Q: The target is a DUF2642 domain-containing protein from Runella, and the binder is an antibody Fv.

Target: MGKRLIRVFQAQLSARTSELLNREINVVLKSDQTFFGRCLKIENQLLFLEDQRMHLHTLAFTQIDTVVYDQSATF

Starting design: VH: QVQLVQSGAEVKKPGASVKVSCKAFGYTLIFHTMHWVRQAPGQGLEWVGWINTFSGKTRYAQKFQGRVTMTRDTSISTAYMELSRLRSDDTAVYYCAREDNGGGGYPLDYWGQGTMVTVSS VL: DIQMTQSPSSVSASVGDRVTIACQASQSISNSLNWYQQRPGKAPQLLIYKASKLQSGVPSRFSGSGSGTDFTLTINSLQPEDFATYYCQQDSSDPFTFGGGTKLEIK

Structure prediction before any mutation:
């Protein structure tokens, strides 16, 4: 089974929240800044991310360009 | 407006424990990691640790490991720091400070007013 | 642990002066450096984060520069309200560590 990178674009975030919850994801902002961590919650157009240092990031959908994850990493 | 309001000054004897509270206003507590920083009279700032207010995970400076416990109660928007087995060199002002997480890095953007803890016989 | 060394420990200057405060990390912290102002009897306030980014509401006379191990806070055209102690702080790794502080006195 090979790696499969899944991209969730900003416009799709609200419809695809269930596939992101409790998953390790890369969040790419419109500024090209990238955050890696575990998606803890998605609520009110905000994505809550816990990074590898266990710190919280609260990312607004309006800042987000794309969310990327490795489908094979959770199976 | 974001505001952190801390509990009042405490006078303790050596060997006792103290629990300082920090109530958050103007934002949701679980959106930001909370730090605790202390300052002995006439001295600089010393980091005590942080709590991830969403998960409850903590990290403490080594010198406090085993004596400090950080908790939160999300139902009343309050973070806590408890320091046990107090000694005179624990006399300090204890601050809670909110970690900003929107602009990169981990800067401490809002601070409580401070709680003076005096440890004396 | 990353040690943060500030210099000078104190400085006296006049209103209108340009003042620089140095901060050195014991190892590279890239741009993971914050600056705080603490007025007497008050809690610290964030001035600058990520070495050079000005926090909202902070006057433009404050600026930060540097990367790696050597950092500078500059106050252009010193004002009376700038009387305070200034701290640098690294957030590159736990434990977060502060410099020893620089007390700025206005003549």
């Amino acid at each position: 089974m090979g790696k499969r990178l899944i991209r969730v674009f900003q416009a799709q975030l609200s419809a695809r929240t269930s596939e992101l919850l409790n998953r390790e994801i890369n969040v790419v902002l419109k500024s090209d800044q990238t955050f890696f961590g575990r998606c803890l919650k998605i609520e009110n157009q905000l994505l809550f991310l816990e990074d590898q240092r266990m710190h919280l990031h609260t990312l607004a959908f309006t800042q987000i360009d794309t969310v990327v994850y490795d489908q094979s990493a959770t199976f | 407006q974001v505001q952190l309001v801390q509990s009042g000054a405490e006078v303790k004897k050596p060997g006792a424990s103290v629990k300082v509270s920090c109530k958050a206003f103007g934002y949701t507590l679980i959106f930001h990691t909370m730090h605790w920083v202390r300052q002995a009279p006439g001295q600089g700032l010393e980091w005590v640790g942080w709590i991830n207010t969403f998960s409850g995970k903590t990290r403490y400076a080594q010198k406090f490991q085993g004596r400090v416990t950080m908790t939160r109660d999300t139902s009343i928007s309050t973070a806590y720091m408890e320091l046990s087995r107090l000694r005179s060199d624990d006399t300090a002002v204890y601050y809670c400070a909110r970690e900003d997480n929107g602009g990169g890095g981990y800067p401490l953007d809002y601070w409580g007013q401070g709680t003076m803890v005096t440890v004396s016989s | 642990d990353i040690q943060m060394t500030q210099s000078p420990s104190s400085v006296s200057a006049s209103v209108g002066d340009r003042v620089t405060i140095a901060c050195q990390a014991s190892q590279s912290i890239s741009n993971s450096l914050n600056w705080y102002q603490q007025r007497p009897g008050k809690a610290p306030q964030l001035l600058i984060y990520k070495a050079s980014k000005l926090q909202s509401g902070v006057p433009s006379r404050f600026s930060g520069s540097g990367s790696g191990t050597d950092f500078t806070l500059t106050i252009n055209s010193l004002q009376p309200e700038d009387f305070a102690t200034y701290y640098c702080q690294q957030d590159s790794s736990d434990p977060f560590t502060f410099g020893g502080g620089t007390k700025l006195e206005i003549k």

How does this design sit on the target?

A: All structures and outcomes here are computed predictions, not measurements. Numbering is sequential along each chain; H: and L: mark the antibody's heavy and light chains, and unprefixed residues are the target's.

The site is mostly strands. H:Phe31 rests on Leu46 and Phe48, and H:Phe54 on Leu40, Lys41 and Leu56. H:Trp50, H:Glu99, H:Tyr106 and L:Phe96 surround His55. H:Asn52 and H:Lys57 engage Glu50, while CDR-L3 meets Arg53 on a target loop.

Q: What does the swap L:F96N do?

A: The mutant is inferior by the score to its parent, the best design so far, which stays unchanged. L:Phe96 in CDR-L3 lies against His55. The mutant cannot be placed reliably, so its contacts are unknown, but a small amide probably cannot replace the ring's packing surface.

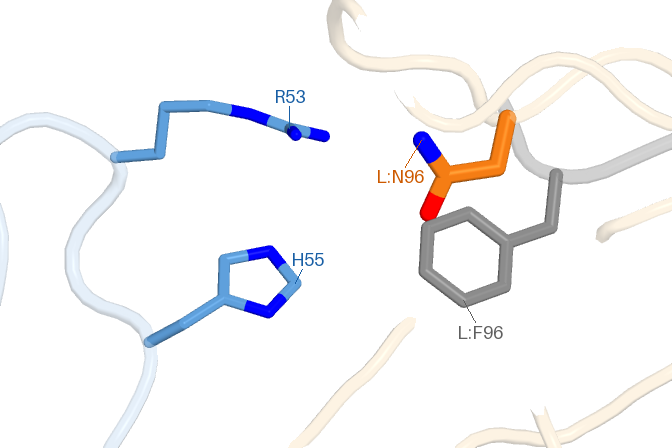
L:F96N near target Arg53 and His55, with the old side chain gray, the new one orange and target residues blue. These views use one predicted model apiece and draw its polar contacts as dashes; a bond that most other predictions lack is treated as absent in the text.

Q: What about H:F31H with L:S93P?

A: The pair ties with the parent and is not kept. In CDR-H1, H:His31 retains the Phe48 contact and the backbone hydrogen bond to Thr58, and leans on Thr58 in place of Leu46. L:Pro93 only grazes Arg53, as the serine does. H:Asn101 loses its bond to the Leu56 backbone, and L:Ser92 bonds differently to Arg53, with no evident net effect.

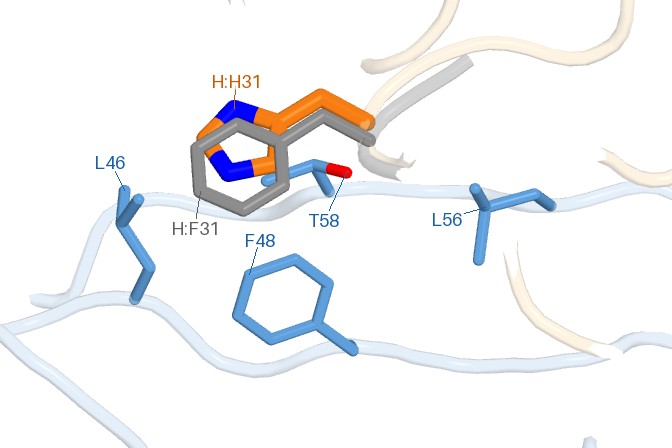
H:F31H beside target Leu46, Phe48, Leu56 and Thr58.

Q: How does H:N101T fare?

A: It is superior by the score and becomes the parent. In CDR-H3, H:Asn101 touches Leu56 and His57 and hydrogen-bonds to Thr58 and the Leu56 backbone. H:Thr101 concentrates on His57, both packing against it and bonding to it. The compact, branched side chain may fit this strand more comfortably, even though it reaches fewer residues here.

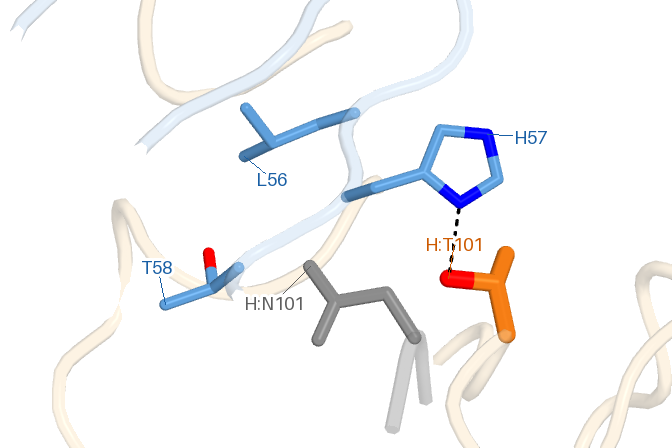
H:N101T with target Leu56, His57 and Thr58.

Q: And L:S92E together with L:D94W?

A: This mutant is far inferior by the score and is dropped. L:Glu92 preserves the backbone hydrogen bond to Arg53. L:Trp94 gives up the aspartate's salt bridge to Arg53, spreads across Arg53, Met54 and His55, and bonds to His55. The bulky indole may crowd an already well-surrounded spot, though neither swap can be blamed alone.

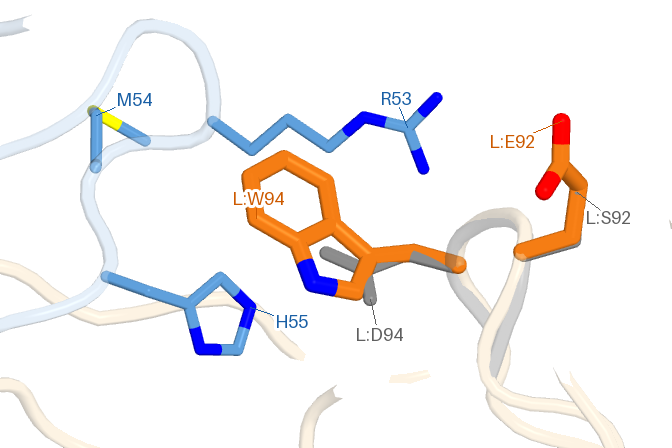
L:S92E and L:D94W near target Arg53, Met54 and His55.

Q: What happens with H:H35Q?

A: It is level with the parent by the score, so H:His35 stays. Histidine and glutamine both just brush His55 from CDR-H1, and their similar size and polarity may make them interchangeable. The salt bridge from L:Asp94 to Arg53 disappears without apparent cost.

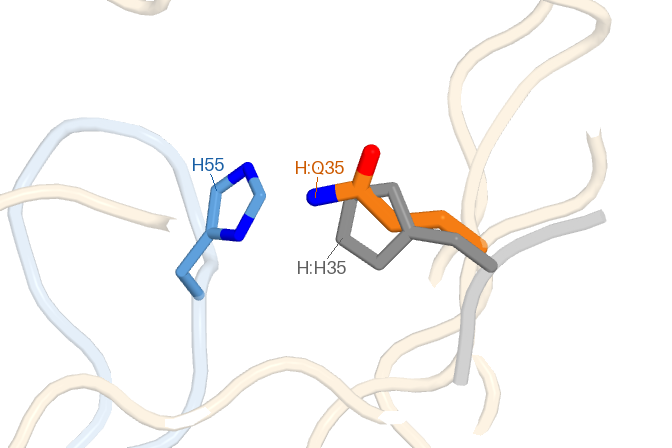
H:H35Q next to target His55.

Q: How do H:L29F and H:F54Y do together?

A: They make little difference, and neither is carried forward. Neither H:Leu29 nor H:Phe29 has a lasting contact with the target. In CDR-H2, H:Tyr54 still covers Leu40 and Leu56 but loses the phenylalanine's contacts with Lys41 and Phe48. An aromatic ring over the two leucines may be what chiefly matters.

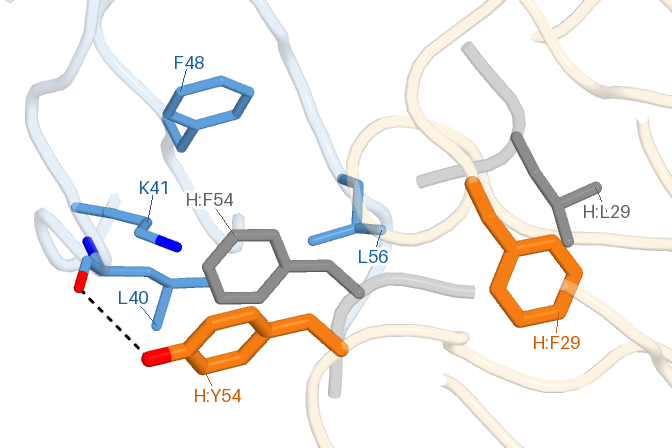
H:L29F and H:F54Y, with target Leu40, Lys41, Phe48 and Leu56.

Q: What comes of H:F31E plus H:S55R?

A: By the score this mutant is superior, and both swaps pass into the parent. H:Glu31 lets go of Leu46 but keeps Phe48 and Thr58, including the backbone bond. In CDR-H2, H:Arg55 replaces the serine's hydrogen bond to Glu50 with packing and a salt bridge, taking over from H:Lys57. H:Ile30 also settles against Phe48, and H:Asn52 against Leu56. The new charge pairing plausibly helps, but the swaps' shares are not separated.

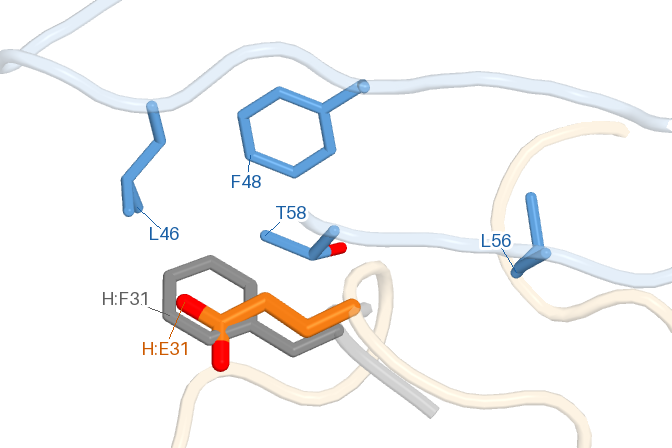
H:F31E among target Leu46, Phe48, Leu56 and Thr58.

Q: What about L:D91K with L:D94E?

A: The result is far inferior by the score, so the parent stands. In the parent, L:Asp91 makes a backbone hydrogen bond to Arg53 and L:Asp94 forms a salt bridge with it. The mutant has no dependable predicted arrangement. A lysine near Arg53 could repel it, and the longer glutamate could sit poorly; either or both may be responsible.

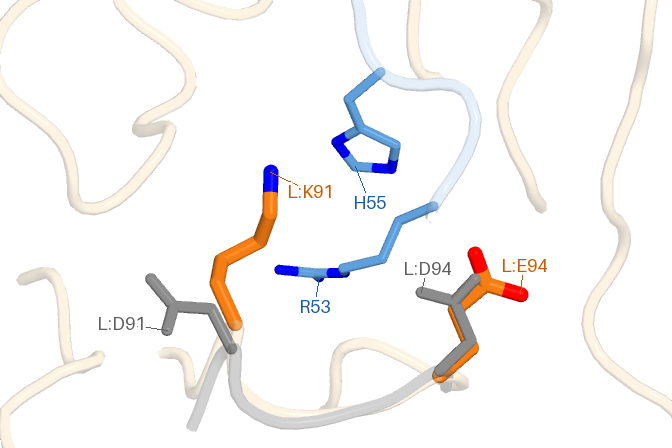
L:D91K and L:D94E near target Arg53 and His55.

Q: Does H:G103L change anything?

A: It scores about the same and is not adopted. H:Gly103 in CDR-H3 makes a backbone hydrogen bond to Gln33, whereas the leucine finds no consistent partner. That bond appears dispensable.

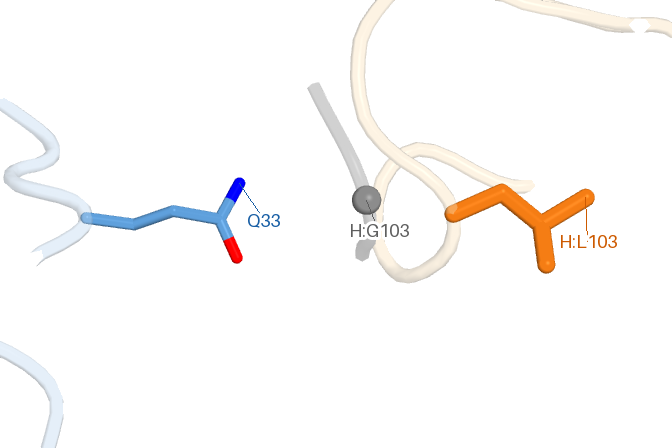
H:G103L and target Gln33.

Q: Where does H:T33N land?

A: It is inferior by the score, and the threonine remains. H:Thr33 in CDR-H1 hydrogen-bonds to the Leu56 backbone. Asparagine touches Leu56 but bonds to His55 instead, while H:Trp50 loses its own bond to His55. The longer amide seems to trade a well-placed backbone bond for competition with a neighbor.

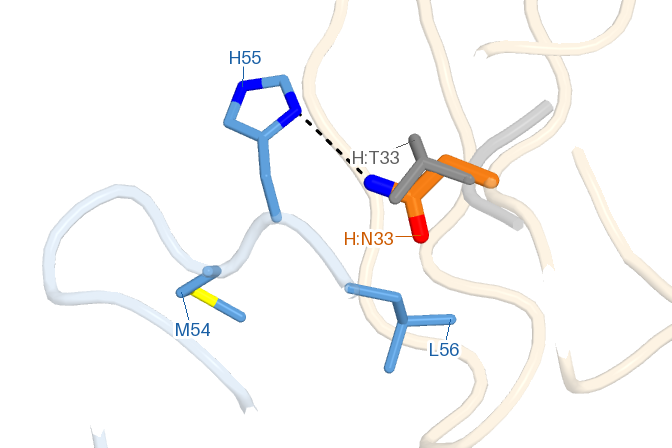
H:T33N with target Met54, His55 and Leu56.

Q: And H:R55N?

A: This one is on a par with the parent, which keeps its arginine. H:Asn55 hydrogen-bonds to Glu50 in place of the salt bridge, and H:Asn52 slips off Leu56. H:Lys57 resumes its salt bridge to Glu50, which may make up for the missing arginine.

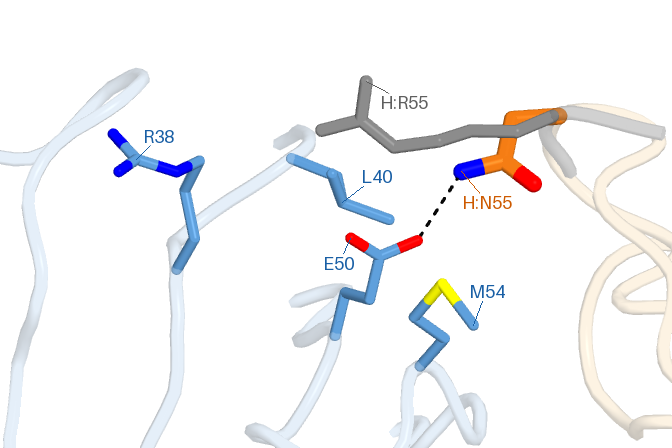
H:R55N near target Arg38, Leu40, Glu50 and Met54.

Q: How does H:G103N compare?

A: The score is essentially unchanged, and glycine stays. Like leucine, asparagine loses the backbone bond to Gln33 and forms nothing stable in its place. With both a greasy and a polar side chain tolerated, this position probably contributes little.

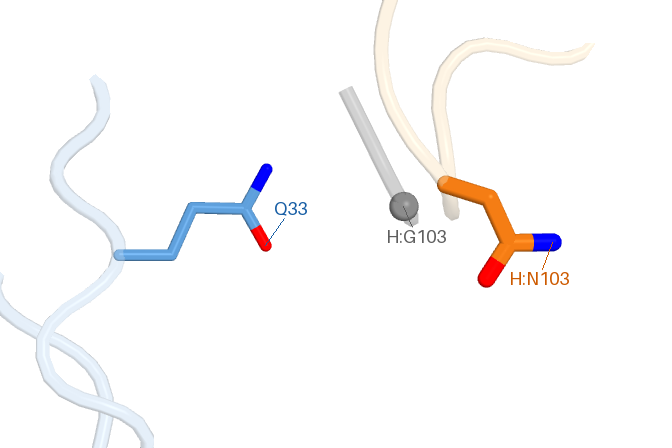
H:G103N and target Gln33.

Q: What does H:H35S do?

A: It is far inferior by the score and is discarded. H:His35 only skims the target's His55, and serine has no regular target contact. So small a loss does not explain so large a drop. Since glutamine is tolerated in an earlier parent, the position may need enough bulk to support the antibody residues around His55.

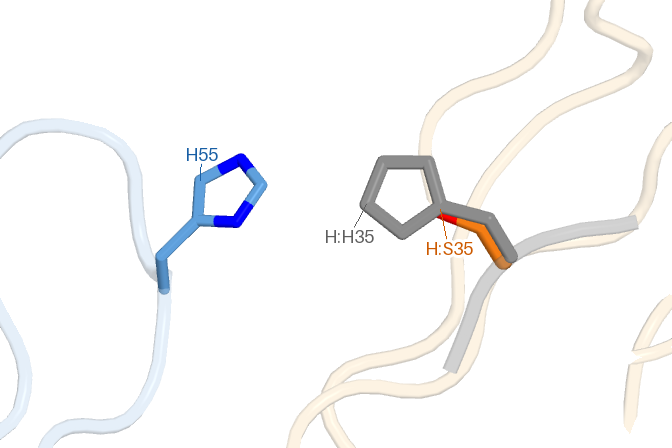
H:H35S next to target His55.

Q: What happens with H:K57I?

A: The mutant is superior by the score and takes over as parent. H:Lys57 in CDR-H2 now only lies against Met54, since H:Arg55 pairs with Glu50. Isoleucine keeps that contact, and an uncharged hydrophobic side chain plausibly suits methionine better. The gain comes despite loss of the salt bridge between L:Asp94 and Arg53.

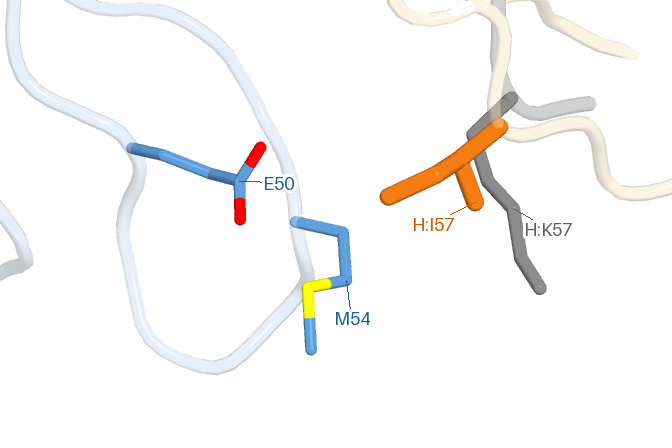
H:K57I beside target Glu50 and Met54.

Q: How about H:R55V?

A: By the score it is inferior, leaving the parent in place. Valine touches Leu40 but forfeits the salt bridge to Glu50, and H:Ile57 cannot step in as lysine can. L:Asp94 regains its bridge to Arg53, which is apparently not enough to compensate.

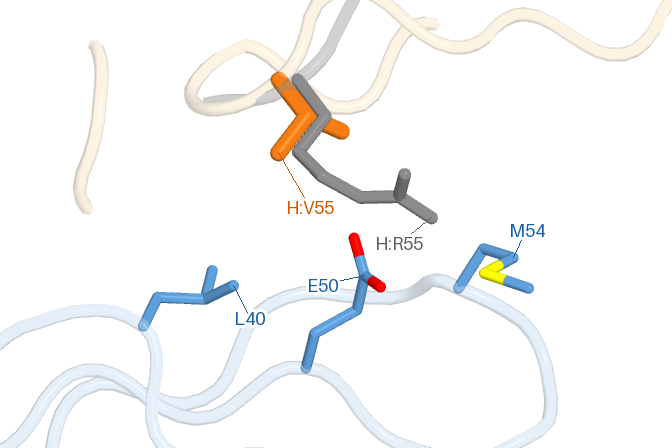
H:R55V with target Leu40, Glu50 and Met54.

Q: And H:R55Y?

A: It too is inferior by the score and is not kept. Tyrosine likewise exchanges the Glu50 salt bridge for contact with Leu40. A small and a large side chain share this outcome, suggesting that the cost lies in leaving Glu50 without a positive partner.

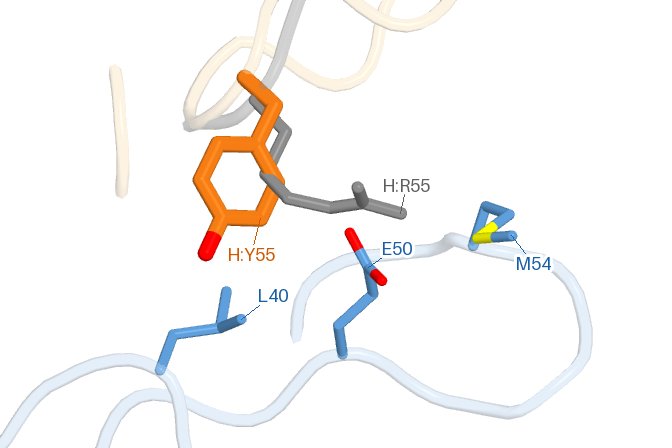
H:R55Y with target Leu40, Glu50 and Met54.

Q: Which design is best overall?

A: The one carrying H:F31E, H:S55R, H:K57I and H:N101T, with the light chain unchanged. It is far superior to the start by the score, and its interface is predicted with confidence.

Its sequence: VH: QVQLVQSGAEVKKPGASVKVSCKAFGYTLIEHTMHWVRQAPGQGLEWVGWINTFRGITRYAQKFQGRVTMTRDTSISTAYMELSRLRSDDTAVYYCAREDTGGGGYPLDYWGQGTMVTVSS VL: DIQMTQSPSSVSASVGDRVTIACQASQSISNSLNWYQQRPGKAPQLLIYKASKLQSGVPSRFSGSGSGTDFTLTINSLQPEDFATYYCQQDSSDPFTFGGGTKLEIK

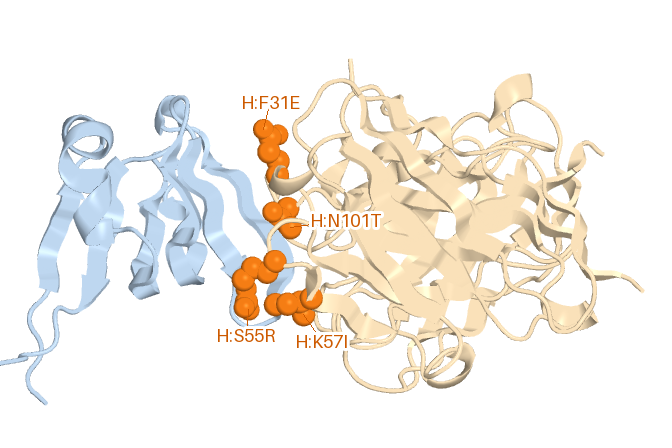
The whole final complex, with the target pale blue, the binder pale orange and side chains that differ from the start as orange spheres.

Q: What does this target want from a binder?

A: The predictions favor enclosing His55 with the aromatic rings of H:Trp50, H:Tyr106 and L:Phe96, plus a hydrogen bond from H:Glu99. They favor compact threonines, H:Thr33 and H:Thr101, along the same strand: in the best design both bond to the Leu56 backbone, and H:Thr101 also bonds to His57.

Glu50 appears to want a positive partner, supplied by H:Arg55 alongside a hydrogen bond from H:Asn52. That leaves H:Ile57 to give Met54 a hydrophobic neighbor. Leu40 and Leu56 suit an aromatic ring such as H:Phe54, while H:Ile30 and H:Glu31 cover Phe48 without one. Arg53 is held by backbone bonds from L:Asp91 and L:Ser92, and its salt bridge to L:Asp94 seems optional.

The predictions disfavor asparagine in place of L:Phe96 or H:Thr33, shrinking H:His35 to serine, and removing Glu50's only positive partner. They also weigh heavily against the paired CDR-L3 swaps that bring bulk or positive charge near Arg53.